Substitutions in a minibinder against a winged helix-turn-helix regulator

The target was a winged helix-turn-helix transcriptional regulator from a Bacteroidia bacterium.

Target sequence: MDDFTELFSLLATCRLALRRNGNAALNQGRTRGLSIDDIILIEAIDPAEGIQVQALAQRTNRDVTLVSRQVSSLCAQGWLVKRRGKTDGRSRRIALTDRAANALDEAKSQAARVYEGMTSQLSPIEKKELCRMLRTIINA

Starting minibinder sequence: SEILQLMADAFKAHDNNDNEAMIRLERAASRVYRETSSPKEIEQLEALLKWVREVIPYNEAEARRRQ

In silico complex, binder last:
Amino acid sequence: MDDFTELFSLLATCRLALRRNGNAALNQGRTRGLSIDDIILIEAIDPAEGIQVQALAQRTNRDVTLVSRQVSSLCAQGWLVKRRGKTDGRSRRIALTDRAANALDEAKSQAARVYEGMTSQLSPIEKKELCRMLRTIINA
Amino acid sequence: SEILQLMADAFKAHDNNDNEAMIRLERAASRVYRETSSPKEIEQLEALLKWVREVIPYNEAEARRRQ
Repeated sequence: MDDFTELFSLLATCRLALRRNGNAALNQGRTRGLSIDDIILIEAIDPAEGIQVQALAQRTNRDVTLVSRQVSSLCAQGWLVKRRGKTDGRSRRIALTDRAANALDEAKSQAARVYEGMTSQLSPIEKKELCRMLRTIINA
Repeated sequence: SEILQLMADAFKAHDNNDNEAMIRLERAASRVYRETSSPKEIEQLEALLKWVREVIPYNEAEARRRQ
């Protein structure tokens, strides 16, 4: 396997492992009913001002139709609400409920534990070097 | 390159949690895999297909668990 194919496989497998471990960690307590994808979306919502669905899709680099569908589901479950905007009463802004805000704090703690567990065999120096390498790839 | 585009599209489908797109990508990648004789392209498509075929049933199982 050449270096490009190996890098693809490792990155792809790591992404799936993060999703699996994250979802498993969230399947408890105040985060039950949320996926890691839900948390990523919720984290992108301004807690004070909310956000329009189009801006949310852009911020998370996701398709607006799929984000809108996910937002509707989260609203139905009581995690999000739609409000009219201050400056444009015709467009709706997505805002967190108190339930989502409380779940987000627990989810951040759970995510931190998942990341620490997955990297537990790496020394602090190795973790820093991995971050440097990933930043190099991202900024290329 | 068709294979690089398939890989990019697969990451996008995964990020969007779009299993319908992932299934379409598995079919497209399988077709290209059957048509290519290049050893490098075969290796790339095998890696892509292995990953996509892990993602699809995981997404289906996760959707059932959350219902």

All the structures and binding outcomes here were estimated by computation, and none was measured.

Mutant 1. Following F11Q+E43A, the binder was predicted to bind far more weakly than the template, meaning the best design so far, here the starting one. In binder helix 1, F11 had rested against target F8, A12 and R15. In helix 3, E43 had touched target M1 and T5 and hydrogen-bonded to the backbone of M1 and D2. The mutant could not be placed reliably on the target, and this pair alone could not tell us which substitution was responsible.

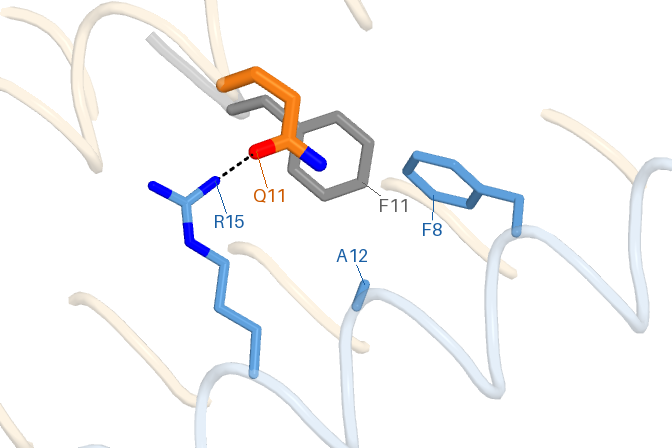
F11Q beside target F8, A12 and R15, with the old side chain in gray, the new one in orange and target residues in blue. The close-ups each come from a single predicted structure, whose polar contacts are dashed; the description keeps to bonds found in a majority of the models.

Mutant 2. The prediction for F11Q alone was that it made binding far worse. Again no dependable binding arrangement emerged, so E43A was not needed for the loss. The starting design apparently relied on this ring lying against target F8 and A12, a nonpolar surface that a polar, flexible glutamine would cover less well.

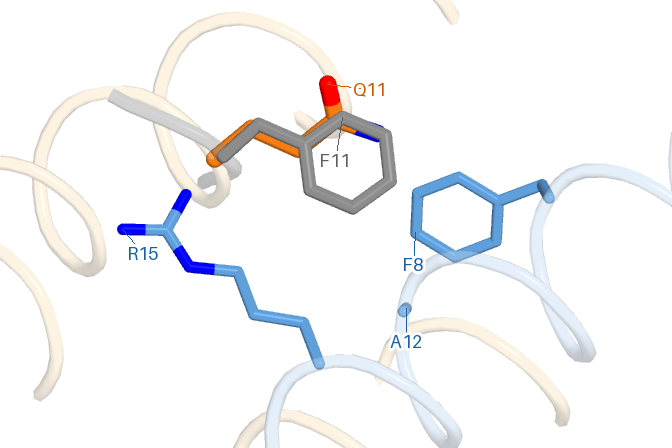
F11Q with target F8, A12 and R15.

Mutant 3. Carrying N16D, the binder was expected to attach about as firmly as before. At the end of helix 1, aspartate kept the backbone hydrogen bond to target R62 and the contact with L66. It lost a hydrogen bond to the backbone of target D63, but its negative charge made a salt bridge with R62. That looked like an even trade, and the template stayed as it was.

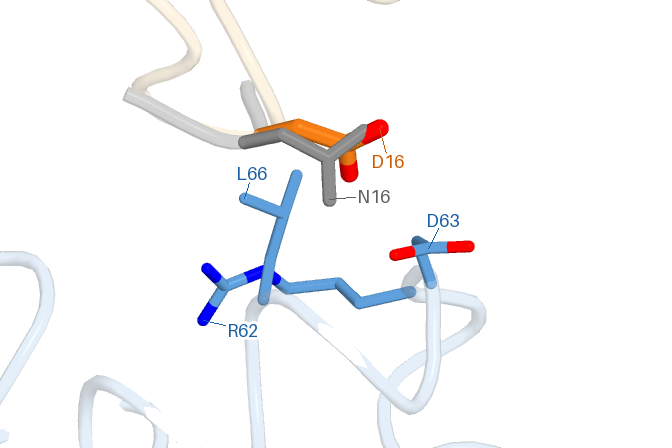
N16D near target R62, D63 and L66.

Mutant 4. Modelling indicated that Q44E+Y58K greatly weakened the interface. Both positions lay in binder helix 3. Q44 had only grazed target F4 and T5, whereas Y58 had lain across target L16, R19 and R20 and hydrogen-bonded to N23. Putting a positive lysine beside those arginines seemed the likelier problem, but the substitutions came together, and the mutant's placement was too uncertain to reveal new contacts.

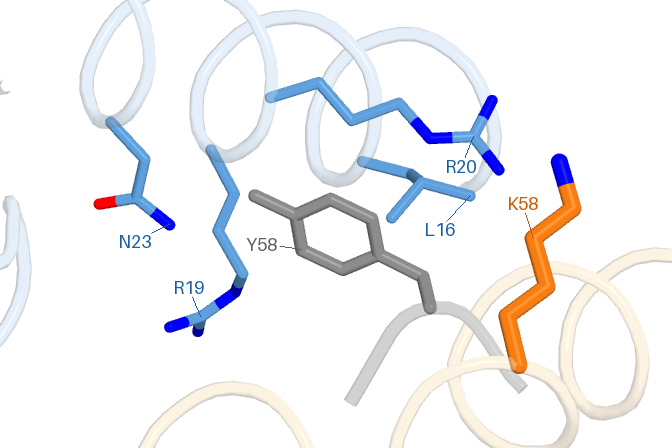
Y58K laid onto the template's pose, with target L16, R19, R20 and N23.

Mutant 5. When E54W+Y58Q was evaluated, the computed effect on binding was strongly unfavorable. Binder E54, a turn before Y58, had only brushed target L16 and R20. No trustworthy complex emerged to show what tryptophan did there. Glutamine at 58 added no positive charge, which hinted that losing the tyrosine was costly in itself, although the bulky tryptophan could also have interfered.

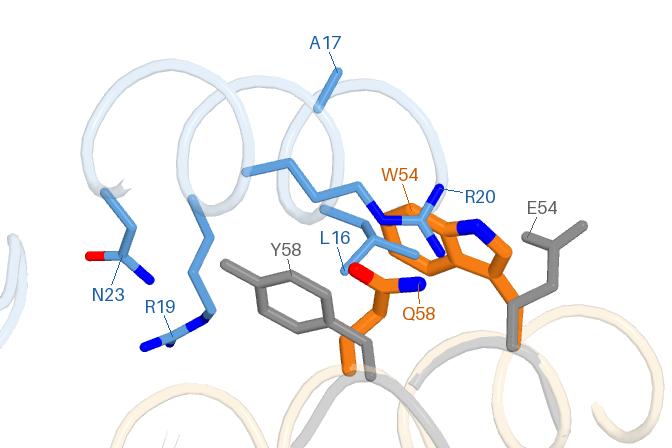
E54W+Y58Q laid onto the template's pose, with target L16, A17, R19, R20 and N23.

Mutant 6. Relative to the template, Y58D gave a far poorer predicted binder, with no reliable position on the target. Here the tyrosine was changed on its own. You might expect an acid to suit target R19 and R20, but short, charged aspartate probably could neither cover target L16 and the arginine stems nor reach N23 as tyrosine had.

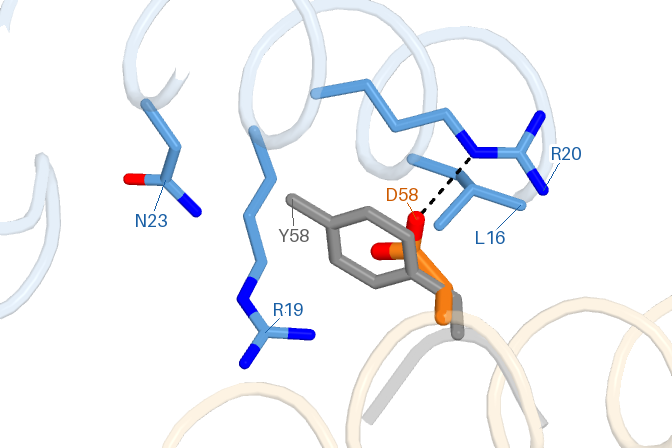
Y58D among target L16, R19, R20 and N23.

Mutant 7. Following F11Y, modelled binding was weaker. The ring still met target F8 and A12, and the tyrosine gained a hydrogen bond to the F8 backbone, while binder W51 also came against F8. However, position 11 lost its packing and backbone hydrogen bond with target R15. Accommodating the hydroxyl may have shifted the residue at a cost that the new bond did not repay.

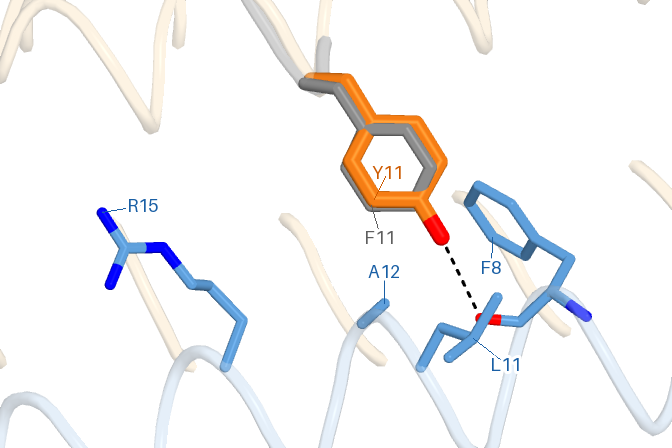
F11Y beside target F8, L11, A12 and R15.

Mutant 8. The prediction for I3V was that it made the binder bind better, and this mutant became the template. Neither isoleucine nor the smaller valine, early in helix 1, kept up any contact with the target. Further along, binder F11 gained a contact with target L11. A small adjustment in how the helix sat was possible, but the contacts offered no direct explanation.

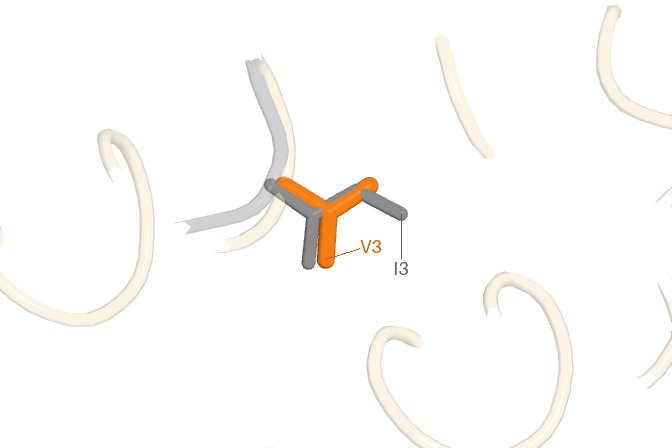
I3V, with no target residue near enough to draw.

Mutant 9. Carrying H14F+E35Q, the binder was expected to attach more firmly, and both substitutions joined I3V in the template. In helix 1, F14 lay against target R15, L16 and R19 as histidine had, keeping the backbone hydrogen bond to R19 but giving up the side-chain one. Binder F11 lost its contact with target L11, and position 35, in helix 2, had no lasting target contact before or after. A more hydrophobic ring plausibly suited the leucine and the arginine stems, but neither substitution was tested alone.

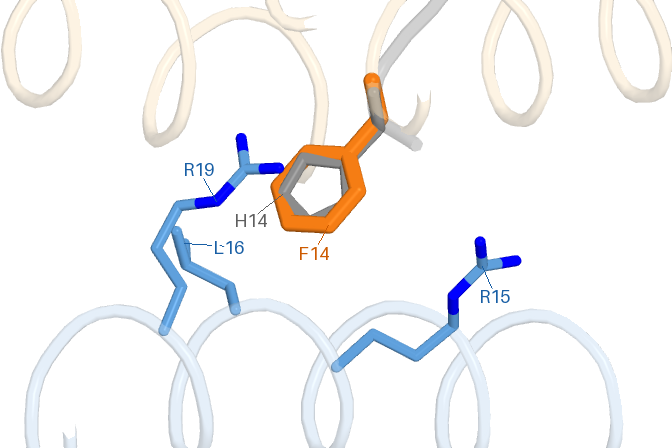
H14F against target R15, L16 and R19.

Mutant 10. Modelling indicated that E54D+R65W weakened the interface. Binder position 54 still only skimmed target L16 and R20. Near the end of helix 3, R65 had touched and hydrogen-bonded to target N27, while tryptophan found no steady partner. Losing that long polar reach was the likelier cause, even though binder R66 gained contact with target S35 and a hydrogen bond to the backbone of L34.

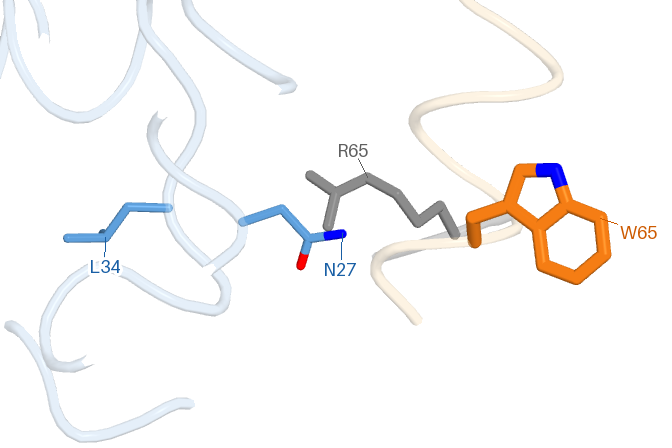
R65W near target N27 and L34.

Mutant 11. F11Q was evaluated again, now on the updated template, and the predicted effect was roughly neutral. Glutamine kept contact with target F8 and hydrogen-bonded to R15, while the ring's packing against A12 and R15 disappeared. Recall how much this same substitution had cost the starting design. Perhaps binder F14 now anchored helix 1 well enough to compensate, although the template also carried I3V and E35Q. The template kept F11.

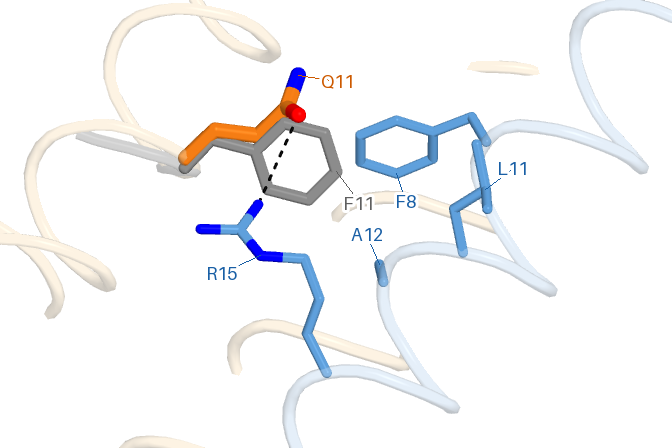
F11Q with target F8, L11, A12 and R15.

Mutant 12. Relative to the template, A21E gave an approximately equivalent predicted binder, and it was not kept. Neither residue at this helix 2 position engaged the target steadily, so the added charge presumably had little to act on there. Binder R66 picked up a contact with target S35, to no evident benefit.

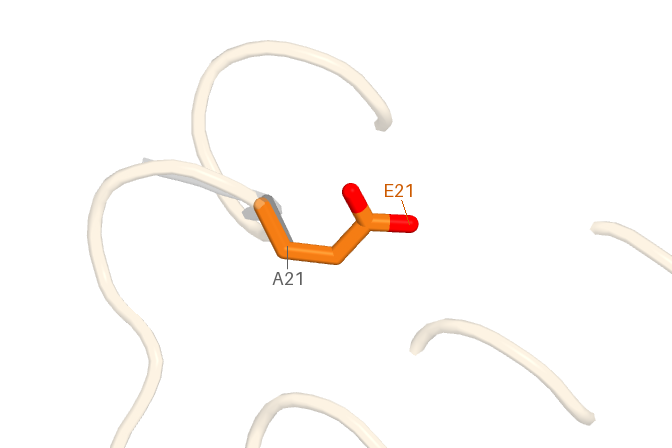
A21E, with no target residue close enough to show.

Mutant 13. Following D15Q+Y58E, the binder was predicted to bind far more weakly. In helix 1, position 15 exchanged its salt bridge with target R15 for backbone-mediated hydrogen bonds with T60, N61 and R62. Binder E58 formed a salt bridge with target R20 but let go of L16, R19 and N23. Elsewhere, binder W51 and E54 gained contact with target L16, while the losses included binder F14's backbone bond to target R19. The new polar bonds apparently did not replace what had gone, though the cost could not be divided between the substitutions.

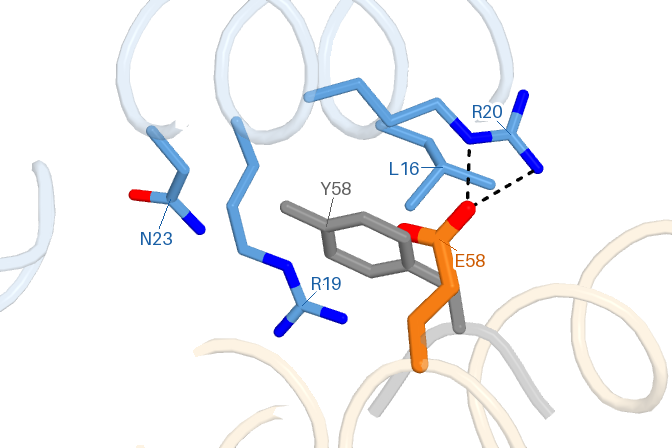
Y58E beside target L16, R19, R20 and N23.

Mutant 14. The prediction for Y58H+E62D was that it made binding worse. Histidine preserved the tyrosine's contacts with target L16, R19 and R20, and even the hydrogen bond to N23. A turn further along helix 3, the shorter D62 scarcely reached target N23, against which E62 had rested. Binder R65 also lost its hydrogen bond to target N27, although binder N59 gained one to target R19. The smaller ring, a looser helix end, or both could have been responsible.

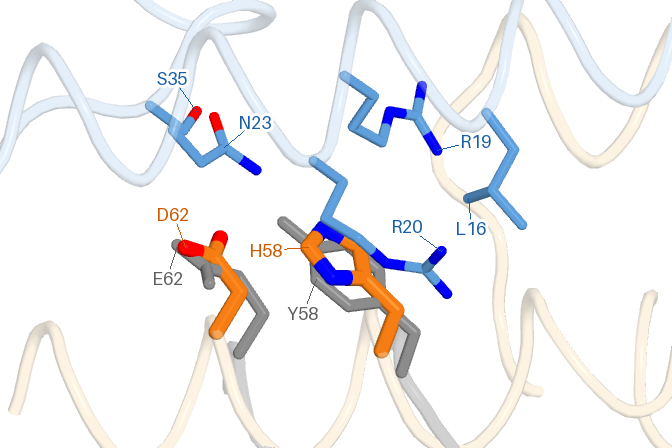
Y58H+E62D with target L16, R19, R20, N23 and S35.

Mutant 15. Carrying P57A, the binder was expected to attach with about equal firmness, so the template stood. Neither residue had a persistent target contact. Alanine generally suits a helix better than proline, and the swap may have altered the path of helix 3, since binder E62 lost its contact with target N23 and binder R65 its hydrogen bond to target N27. Those contacts were apparently not indispensable in every setting.

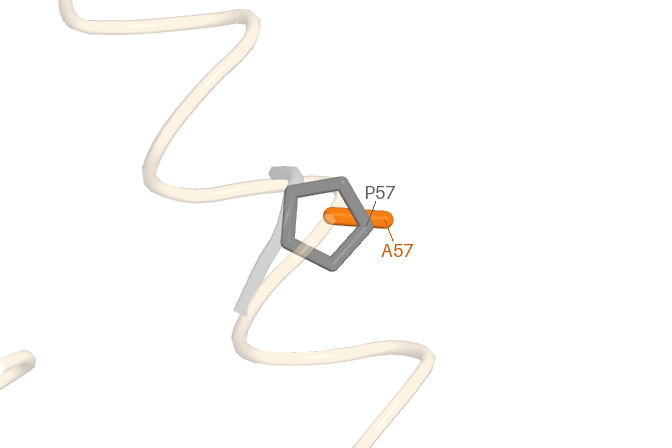
P57A, with no target residue within drawing distance.

Mutant 16. Modelling indicated that E54K left the interface about as strong as before, and it was not carried forward. Glutamate had brushed target L16 and R20, and lysine brushed only L16. That even a charge reversal mattered so little suggested a position at the rim of the interface.

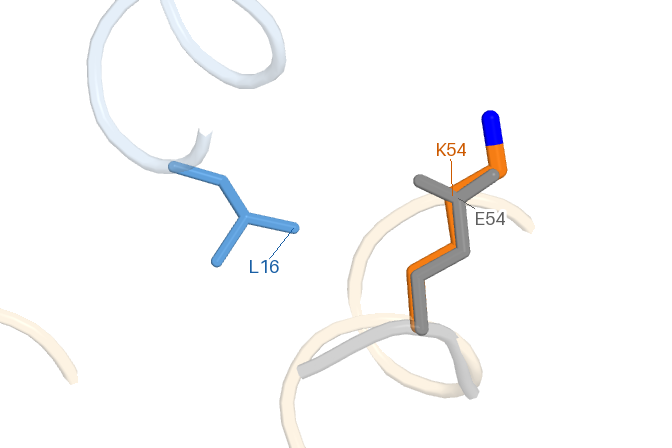
E54K near target L16.

Mutant 17. When E62K+R65M was evaluated, the computed effect on binding was strongly unfavorable. Binder K62 made only glancing contact with target N23, and M65 lost the packing and hydrogen bond that arginine had made with target N27. This polar patch seemed to prefer the original pair. Still, P57A had shed similar contacts at little cost, so these losses did not fully explain the size of the drop.

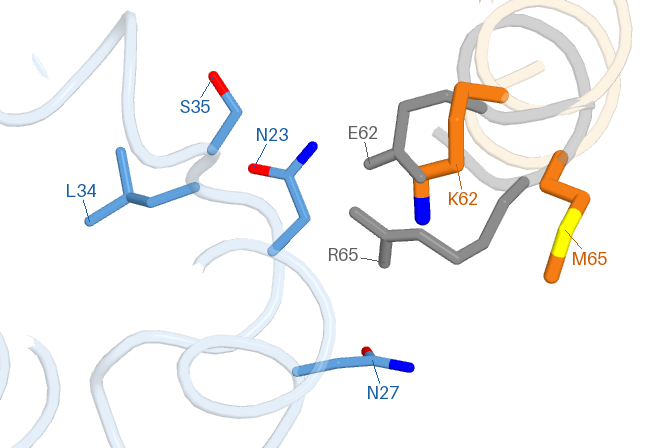
E62K+R65M with target N23, N27, L34 and S35.

Mutant 18. Relative to the template, A47V+Y58E gave a poorer predicted binder. In helix 3, valine settled against target T5, F8 and S9, which alanine had hardly reached. Binder E58 made salt bridges with target R19 and R20 but lost L16 and N23, and binder F14 again lost its backbone bond to target R19. Once more, charge pairing seemed a poor replacement for the ring. The drop was smaller than with D15Q+Y58E, but without Y58E alone we could not say whether valine helped.

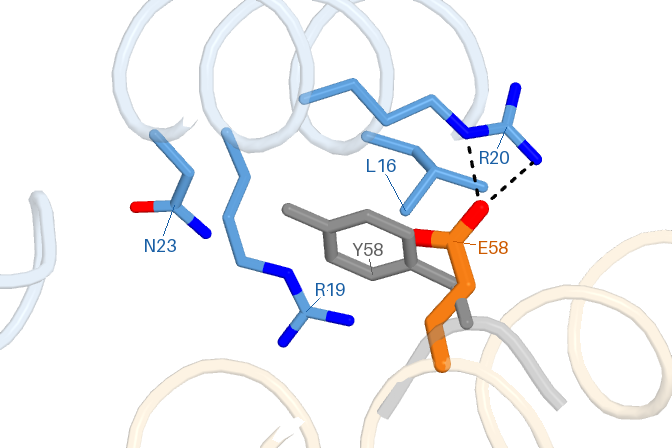
Y58E among target L16, R19, R20 and N23.

The best design overall was mutant 9, carrying I3V+H14F+E35Q, and it was predicted to bind far better than the starting design.

Final sequence: SEVLQLMADAFKAFDNNDNEAMIRLERAASRVYRQTSSPKEIEQLEALLKWVREVIPYNEAEARRRQ

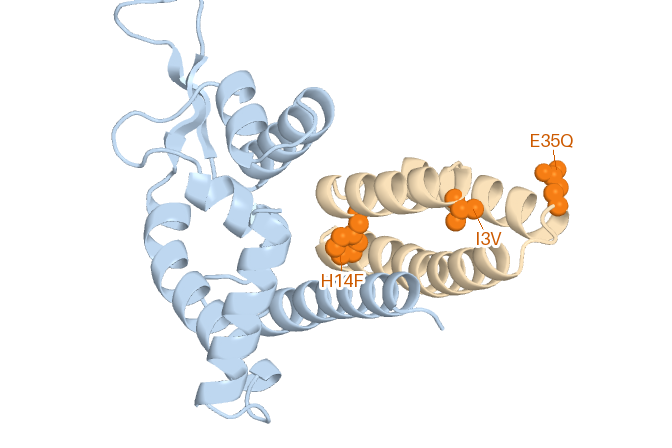
The whole final complex, with the target in pale blue, the binder in pale orange and the side chains changed by I3V+H14F+E35Q as orange spheres.

So what did this target want from a binder? The predictions favored nonpolar and aromatic cover along the target helix running through F4, F8, A12 and L16, supplied by binder L4, M7, F11, F14, L48, W51, V55 and Y58. The clearest preference was for tyrosine at 58, spanning target L16, R19 and R20 and bonding to N23. Phenylalanine at 14 was favored in company with Q35, as was valine at 3, away from the interface. Phenylalanine was the safest choice at 11, although the improved template tolerated glutamine.

Around that core, the favored design kept polar partners: binder D15 for target R15, asparagine at 16 for target R62 (aspartate did about as well), and long, charged binder E62, R65 and R66 for target N23, N27 and D38, respectively. Several of these positions, like much of the core, were changed only in pairs or never, so their individual worth remained uncertain. The predictions argued against tyrosine at 11, against the paired substitutions that disturbed 62 or 65, and above all against trading the ring at 58 for a charged or small polar side chain, even one that made new salt bridges.